Substitutions in a minibinder against a cyanobacterial cyclic nucleotide-binding domain

An arginine projects from a helix of the target, a cyclic nucleotide-binding domain-containing protein from Cyanophyceae, placing a positive charge between a leucine-rich stretch and a hydrophobic strand surface. The structures and outcomes described here come from computation, with no affinity ever measured.

Target: MGELQPKKSSPKSQSNWTLRDLLRRVTYFETCTDLELRRLIEYGYRQLFPVGQIVCQENDPGDSFYIILNGSVEVFSQRTEKYIATLHAGEFFGEMSLLLGVPRSATVRTLEDSILFVVSHNDLQQLLVEHQELADDIAQKLSERQQALRNLGLLDDGAFEETPFIRIRKQIQTLFGI

Starting binder: MTKEEFRERFFDVLERASRGEPISASDLGLGPDDEVVFLDASGGLRHESAREFMKILARNVPYYAFEFLQAEAERSR

That arginine is target R145. The 77-residue binder meets the site mainly through its third helix, helped by its first. Substitutions are always in the binder, and the contact partners named for them belong to the target. Each variant is compared with the parent, the best design so far.

1. L45R+P62L+A71K. L45 grazes target A148, P62 rests on A85, and A71 sits against L154 and L155. When you put these into the binder, predicted affinity falls sharply. No reliable pose emerges. A long, charged lysine may fit poorly where alanine meets two leucines.

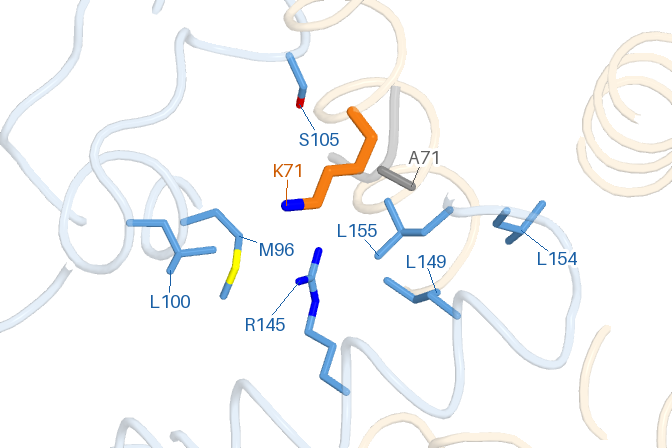
A71K overlaid on the parent's pose near target L154 and L155, with the old side chain gray, the new one orange and target residues blue. These views use one predicted model apiece and draw its polar contacts as dashes; only those that persist from model to model count as bonds in the text.

2. E67D+L69S+R75W. E67 forms a salt bridge with target R145, L69 lies against I84, and R75 touches L155 and hydrogen-bonds to the L154 backbone. In predicted binding, the advantage goes heavily to the parent. The variant's placement is uncertain; aspartate may fall short of R145, and serine offers little hydrophobic surface.

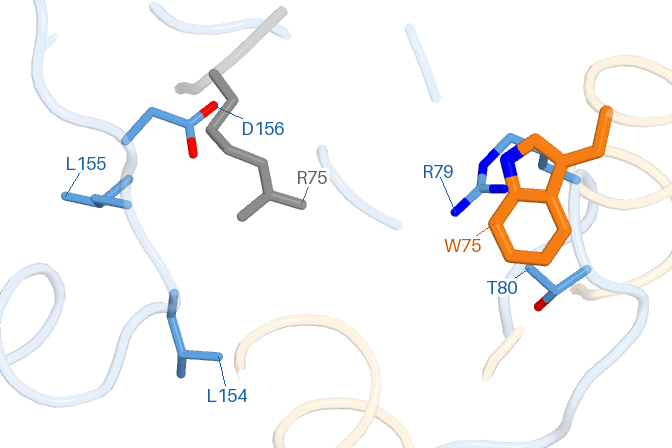
R75W overlaid on the parent's pose near target L154, L155 and D156.

3. L39A+E74D+R75D. L39 leans on target R145, E74 pairs with its charge, and R75 holds the L154 backbone. The combination seems to diminish predicted affinity greatly. There is no trustworthy pose, but two shortened side chains could leave R145 poorly supported.

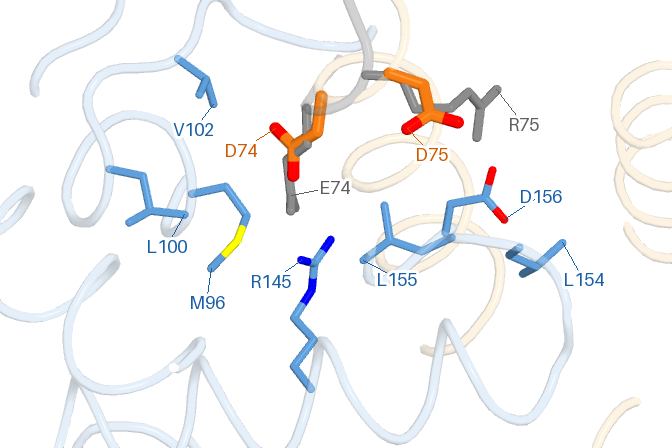
E74D and R75D near target R145, L154 and D156.

4. F10I+E67W. F10 contacts target L154, and E67 bridges to R145. The computed effect on binding is strongly detrimental. The complex is unresolved. Tryptophan cannot supply a salt bridge, though losing the ring at position 10 may also matter.

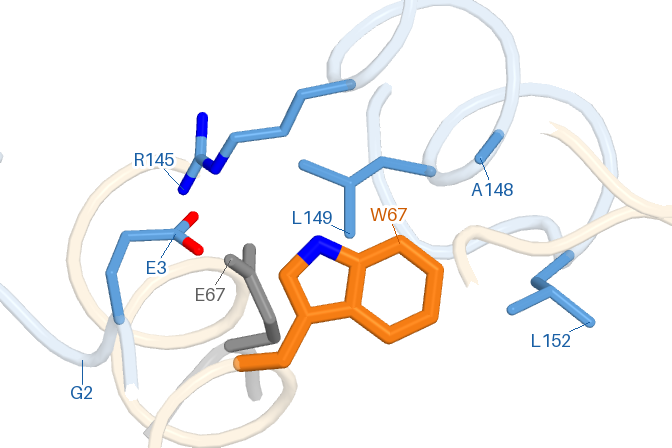
E67W near target R145, A148, L149 and L152.

5. F10Y+F11T+F68E. F10 and F68 both meet target L154, while F11 brushes T80. Against the target, this form is predicted to perform far worse than the parent. No dependable arrangement appears, perhaps because polar groups now face a leucine.

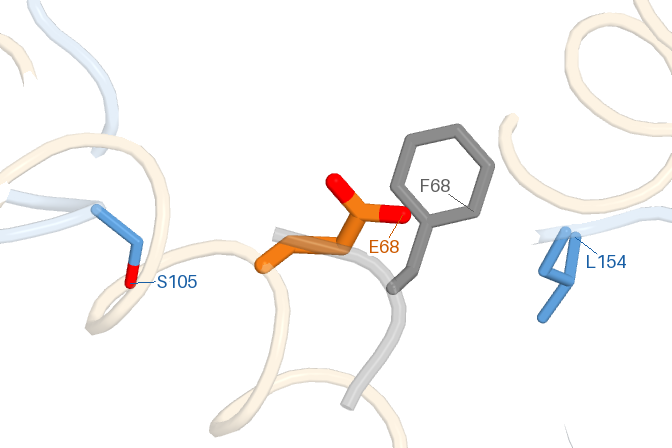
F68E overlaid on the parent's pose near target S105 and L154.

6. F11W+F66Q. F11 only skims target T80, and F66 rests against V75. With these in the binder, predicted affinity rises sharply. W11 lies against target K82, Q66 meets I84, and binder R7 gains contact with L154. The larger indole may seat the first helix better, but the contacts do not fully explain the gain, and neither substitution is tested alone. This variant becomes the parent.

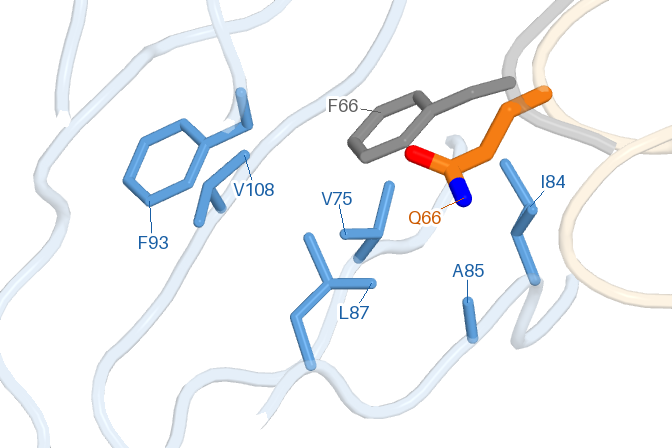
F66Q near target V75, I84, L87 and F93.

7. Q70D+S76R. Q70 touches target M96 and S105, hydrogen-bonding to the serine; S76 has no steady partner. Predicted binding favors the parent by a wide margin. The variant cannot be placed reliably. A short acid may suit the neighborhood of target M96 and E95 poorly.

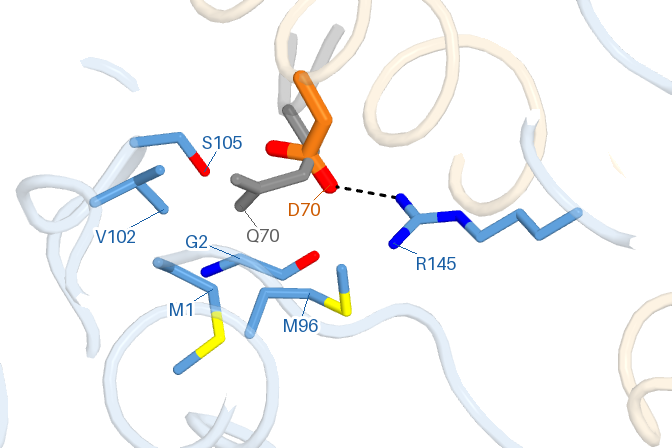
Q70D near target M96, S105 and R145.

8. R7K+E74R. R7 hydrogen-bonds to the target G153 backbone, touches L154 and pairs with D156; E74 bridges to R145. The pair appears to cut modelled affinity severely. No convincing pose results. Arginine at 74 would probably repel R145, and lysine may not reproduce the hydrogen bonding of R7.

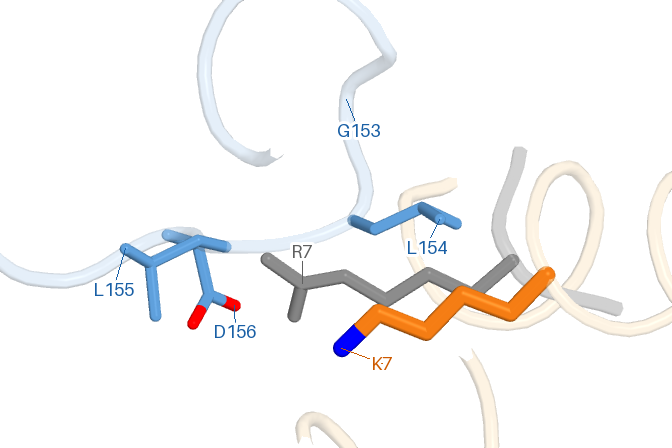
R7K near target G153, L154 and D156.

9. Q66W+Q70K+R77V. Q66 touches target I84, Q70 meets M96 and S105, and R77 contacts V102 and the L100 backbone. The predicted effect on binding is favorable. W66 nestles among target V75, I84, L87 and F93 and hydrogen-bonds to S105. K70 keeps M96 and forms a salt bridge with E95, while V77 meets P103. Binder W11 also gains T80, and binder E74 a hydrogen bond to Q146. Filling a hydrophobic pocket and pairing a charge plausibly both help. All three substitutions carry forward in the new parent.

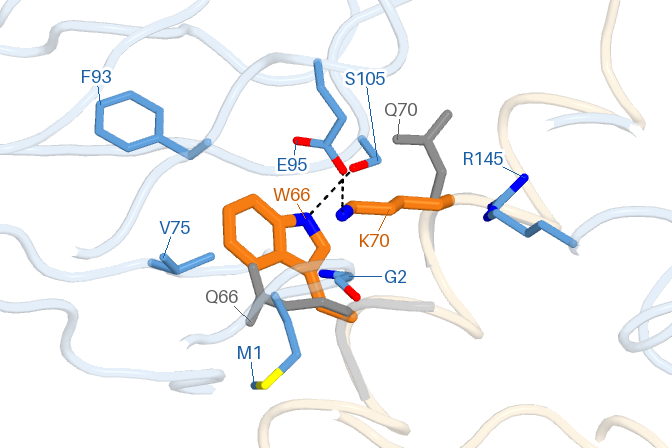
Q66W and Q70K near target V75, F93, E95 and S105.

10. Y63N+W66E+A71F. Y63 grazes target L4, W66 fills the pocket, and A71 faces L154 and L155. This form is expected to bind far worse than the parent. Its position is undetermined. Glutamate would bring charge into a greasy pocket, and phenylalanine may crowd the leucines.

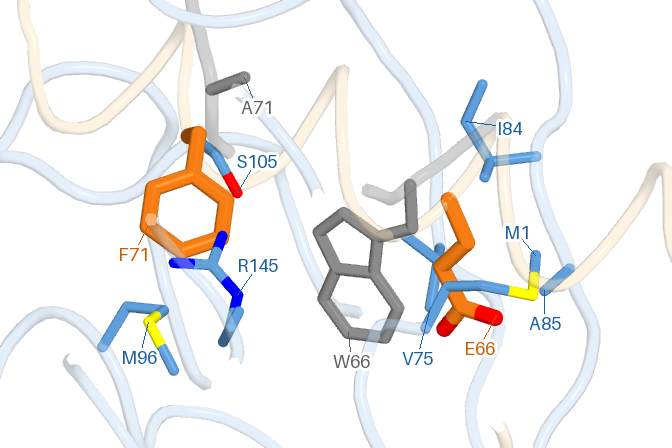
W66E and A71F overlaid on the parent's pose near target V75, I84, M96 and R145.

11. W66Q+L69F+K70E. W66 occupies the pocket, L69 touches target I84, and K70 pairs with E95. When these go in, predicted affinity drops steeply. Q66 reaches only I84 and A85, F69 spreads over S77, K82 and I84, and E70 meets M96 and S105 without the salt bridge. The W11 contact with target T80 and the E74 bond to Q146 disappear. The added ring apparently cannot offset these losses.

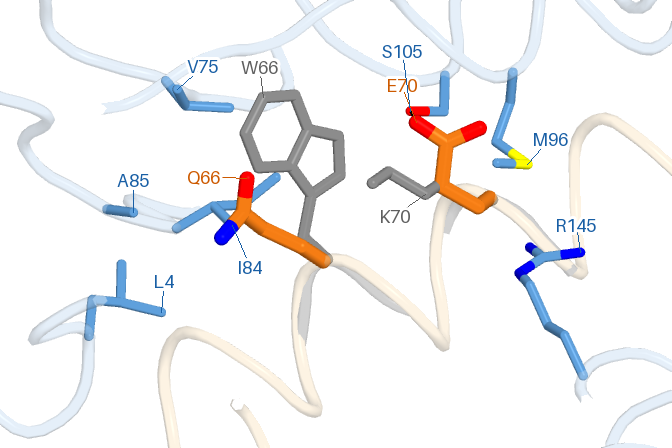
W66Q and K70E near target V75, I84, M96 and S105.

12. R7Y+A71D+A73V. R7 grips the target loop from G153 to D156, A71 faces its leucines, and A73 touches S105. The parent has a large predicted advantage. No credible pose is found. Tyrosine cannot form a salt bridge with D156, and aspartate is probably costly to bury against leucines.

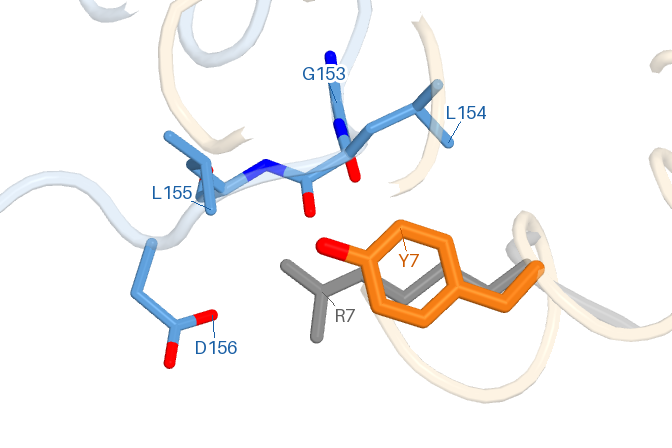
R7Y overlaid on the parent's pose near target G153, L154 and D156.

13. Y63W+F68W+E74P. Y63 brushes target L4, F68 contacts L154, and E74 engages V102, R145 and Q146. These seem to reduce computed affinity drastically. The binding geometry is unclear. Proline removes the acid and may distort the third helix.

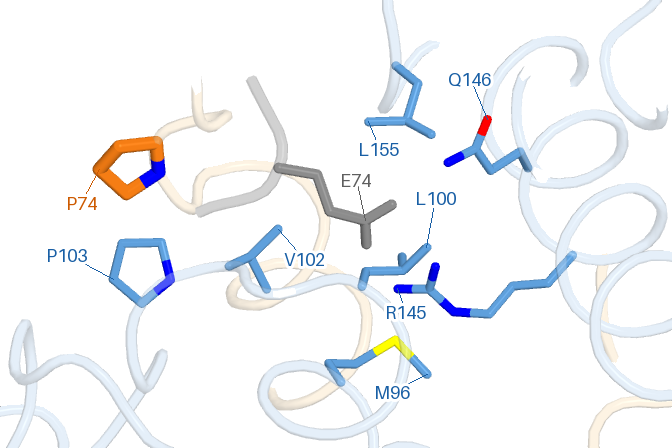
E74P overlaid on the parent's pose near target V102, R145 and Q146.

14. P62L+L69V. P62 rests on target A85, and L69 on I84. The predicted effect is highly detrimental, leaving no firm pose. Valine has less reach and favors helices less than leucine does, but P62L, also present in variant 1, could be responsible.

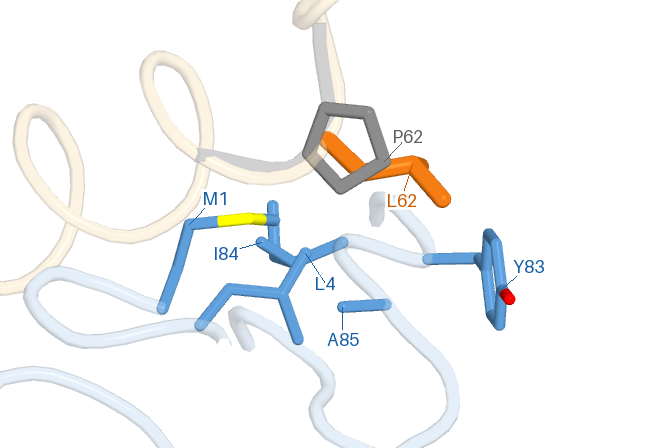
P62L overlaid on the parent's pose near target I84 and A85.

15. W66M+K70H+E74V. W66 fills the pocket, while K70 and E74 pair with target E95 and R145 respectively. This form is modelled to perform much worse than the parent. M66 keeps only V75, H70 touches M96 and R145, and V74 meets L155. Binder R7 loses its bond to G153, and binder A73 leaves S105. Hydrophobic contact seems a poor replacement for these salt bridges, especially with the pocket less filled.

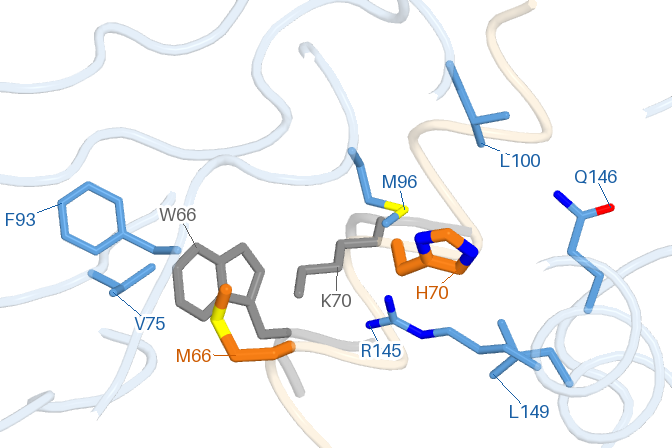
W66M and K70H near target V75, F93, M96 and R145.

16. E67Y+K70Q+R75D. E67 pairs with target R145, K70 with E95, and R75 bonds to the L154 backbone. With these substitutions, predicted affinity falls a long way. Y67 meets L149, Q70 touches S105, and D75 only grazes L154 through D156. Binder F6 and R7 make new contacts with L154, and binder V37 with N151, but L39 loses target A148 and E74 loses Q146. The missing salt bridges and hydrogen bonds probably outweigh the gains.

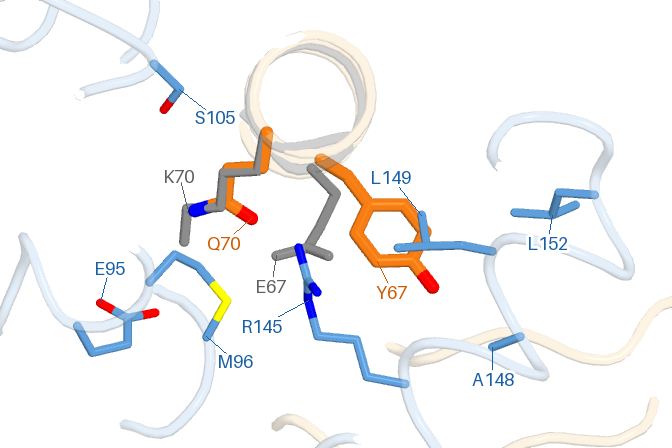
K70Q and E67Y near target E95, S105, R145 and L149.

17. K3R+K70E+E72F. K3 skims target D156 and D157, K70 pairs with E95, and E72 with R79. Predicted binding strongly favors the parent. The variant has no reliable placement, plausibly because neither salt bridge can survive and E70 would repel E95.

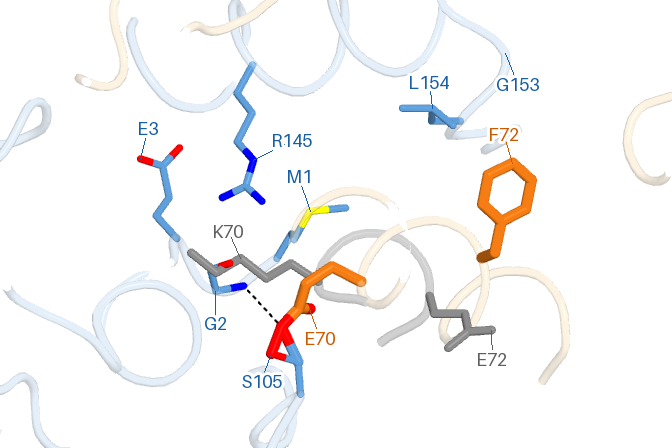
K70E and E72F near target S105, R145 and L154.

The best design overall is variant 9, which differs from the start by F11W+F66W+Q70K+R77V. Its interface is confidently modelled, and it is predicted to bind far better than the starting binder.

Final binder: MTKEEFRERFWDVLERASRGEPISASDLGLGPDDEVVFLDASGGLRHESAREFMKILARNVPYYAWEFLKAEAERSV

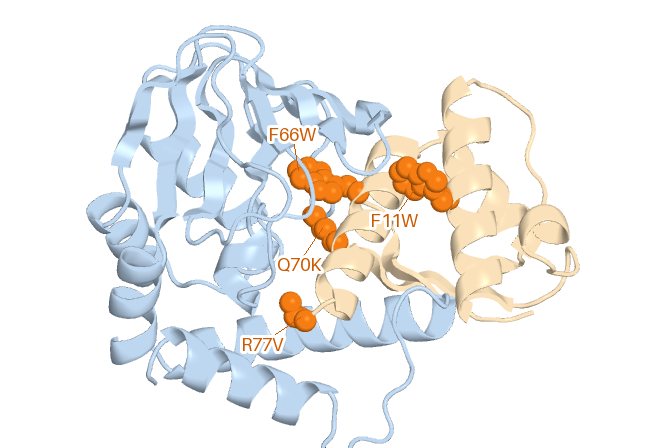
The final complex, with the target pale blue, the binder pale orange and side chains that differ from the start as orange spheres.

Because substitutions always come in groups, preferences at single positions remain inferences. The predictions favor a binder whose third helix carries the interface, with tryptophan at 66 for the pocket of target V75, I84, L87 and F93, and leucine at 69 beside it. They favor complementary charges: glutamates at 67 and 74 for target R145, lysine at 70 for E95, and glutamate at 72 for R79. Along target G153 to D156, they favor phenylalanines at binder 10 and 68, a small alanine at 71, and arginines at 7 and 75 that bond to the backbone. Tryptophan at 11 suits target T80 and K82, and proline at 62 suits A85. The patterns they suggest avoiding are charge or added bulk against the target's leucines, acids at 66 or 70, shortened or missing acids around R145, and proline in the middle of the binding helix.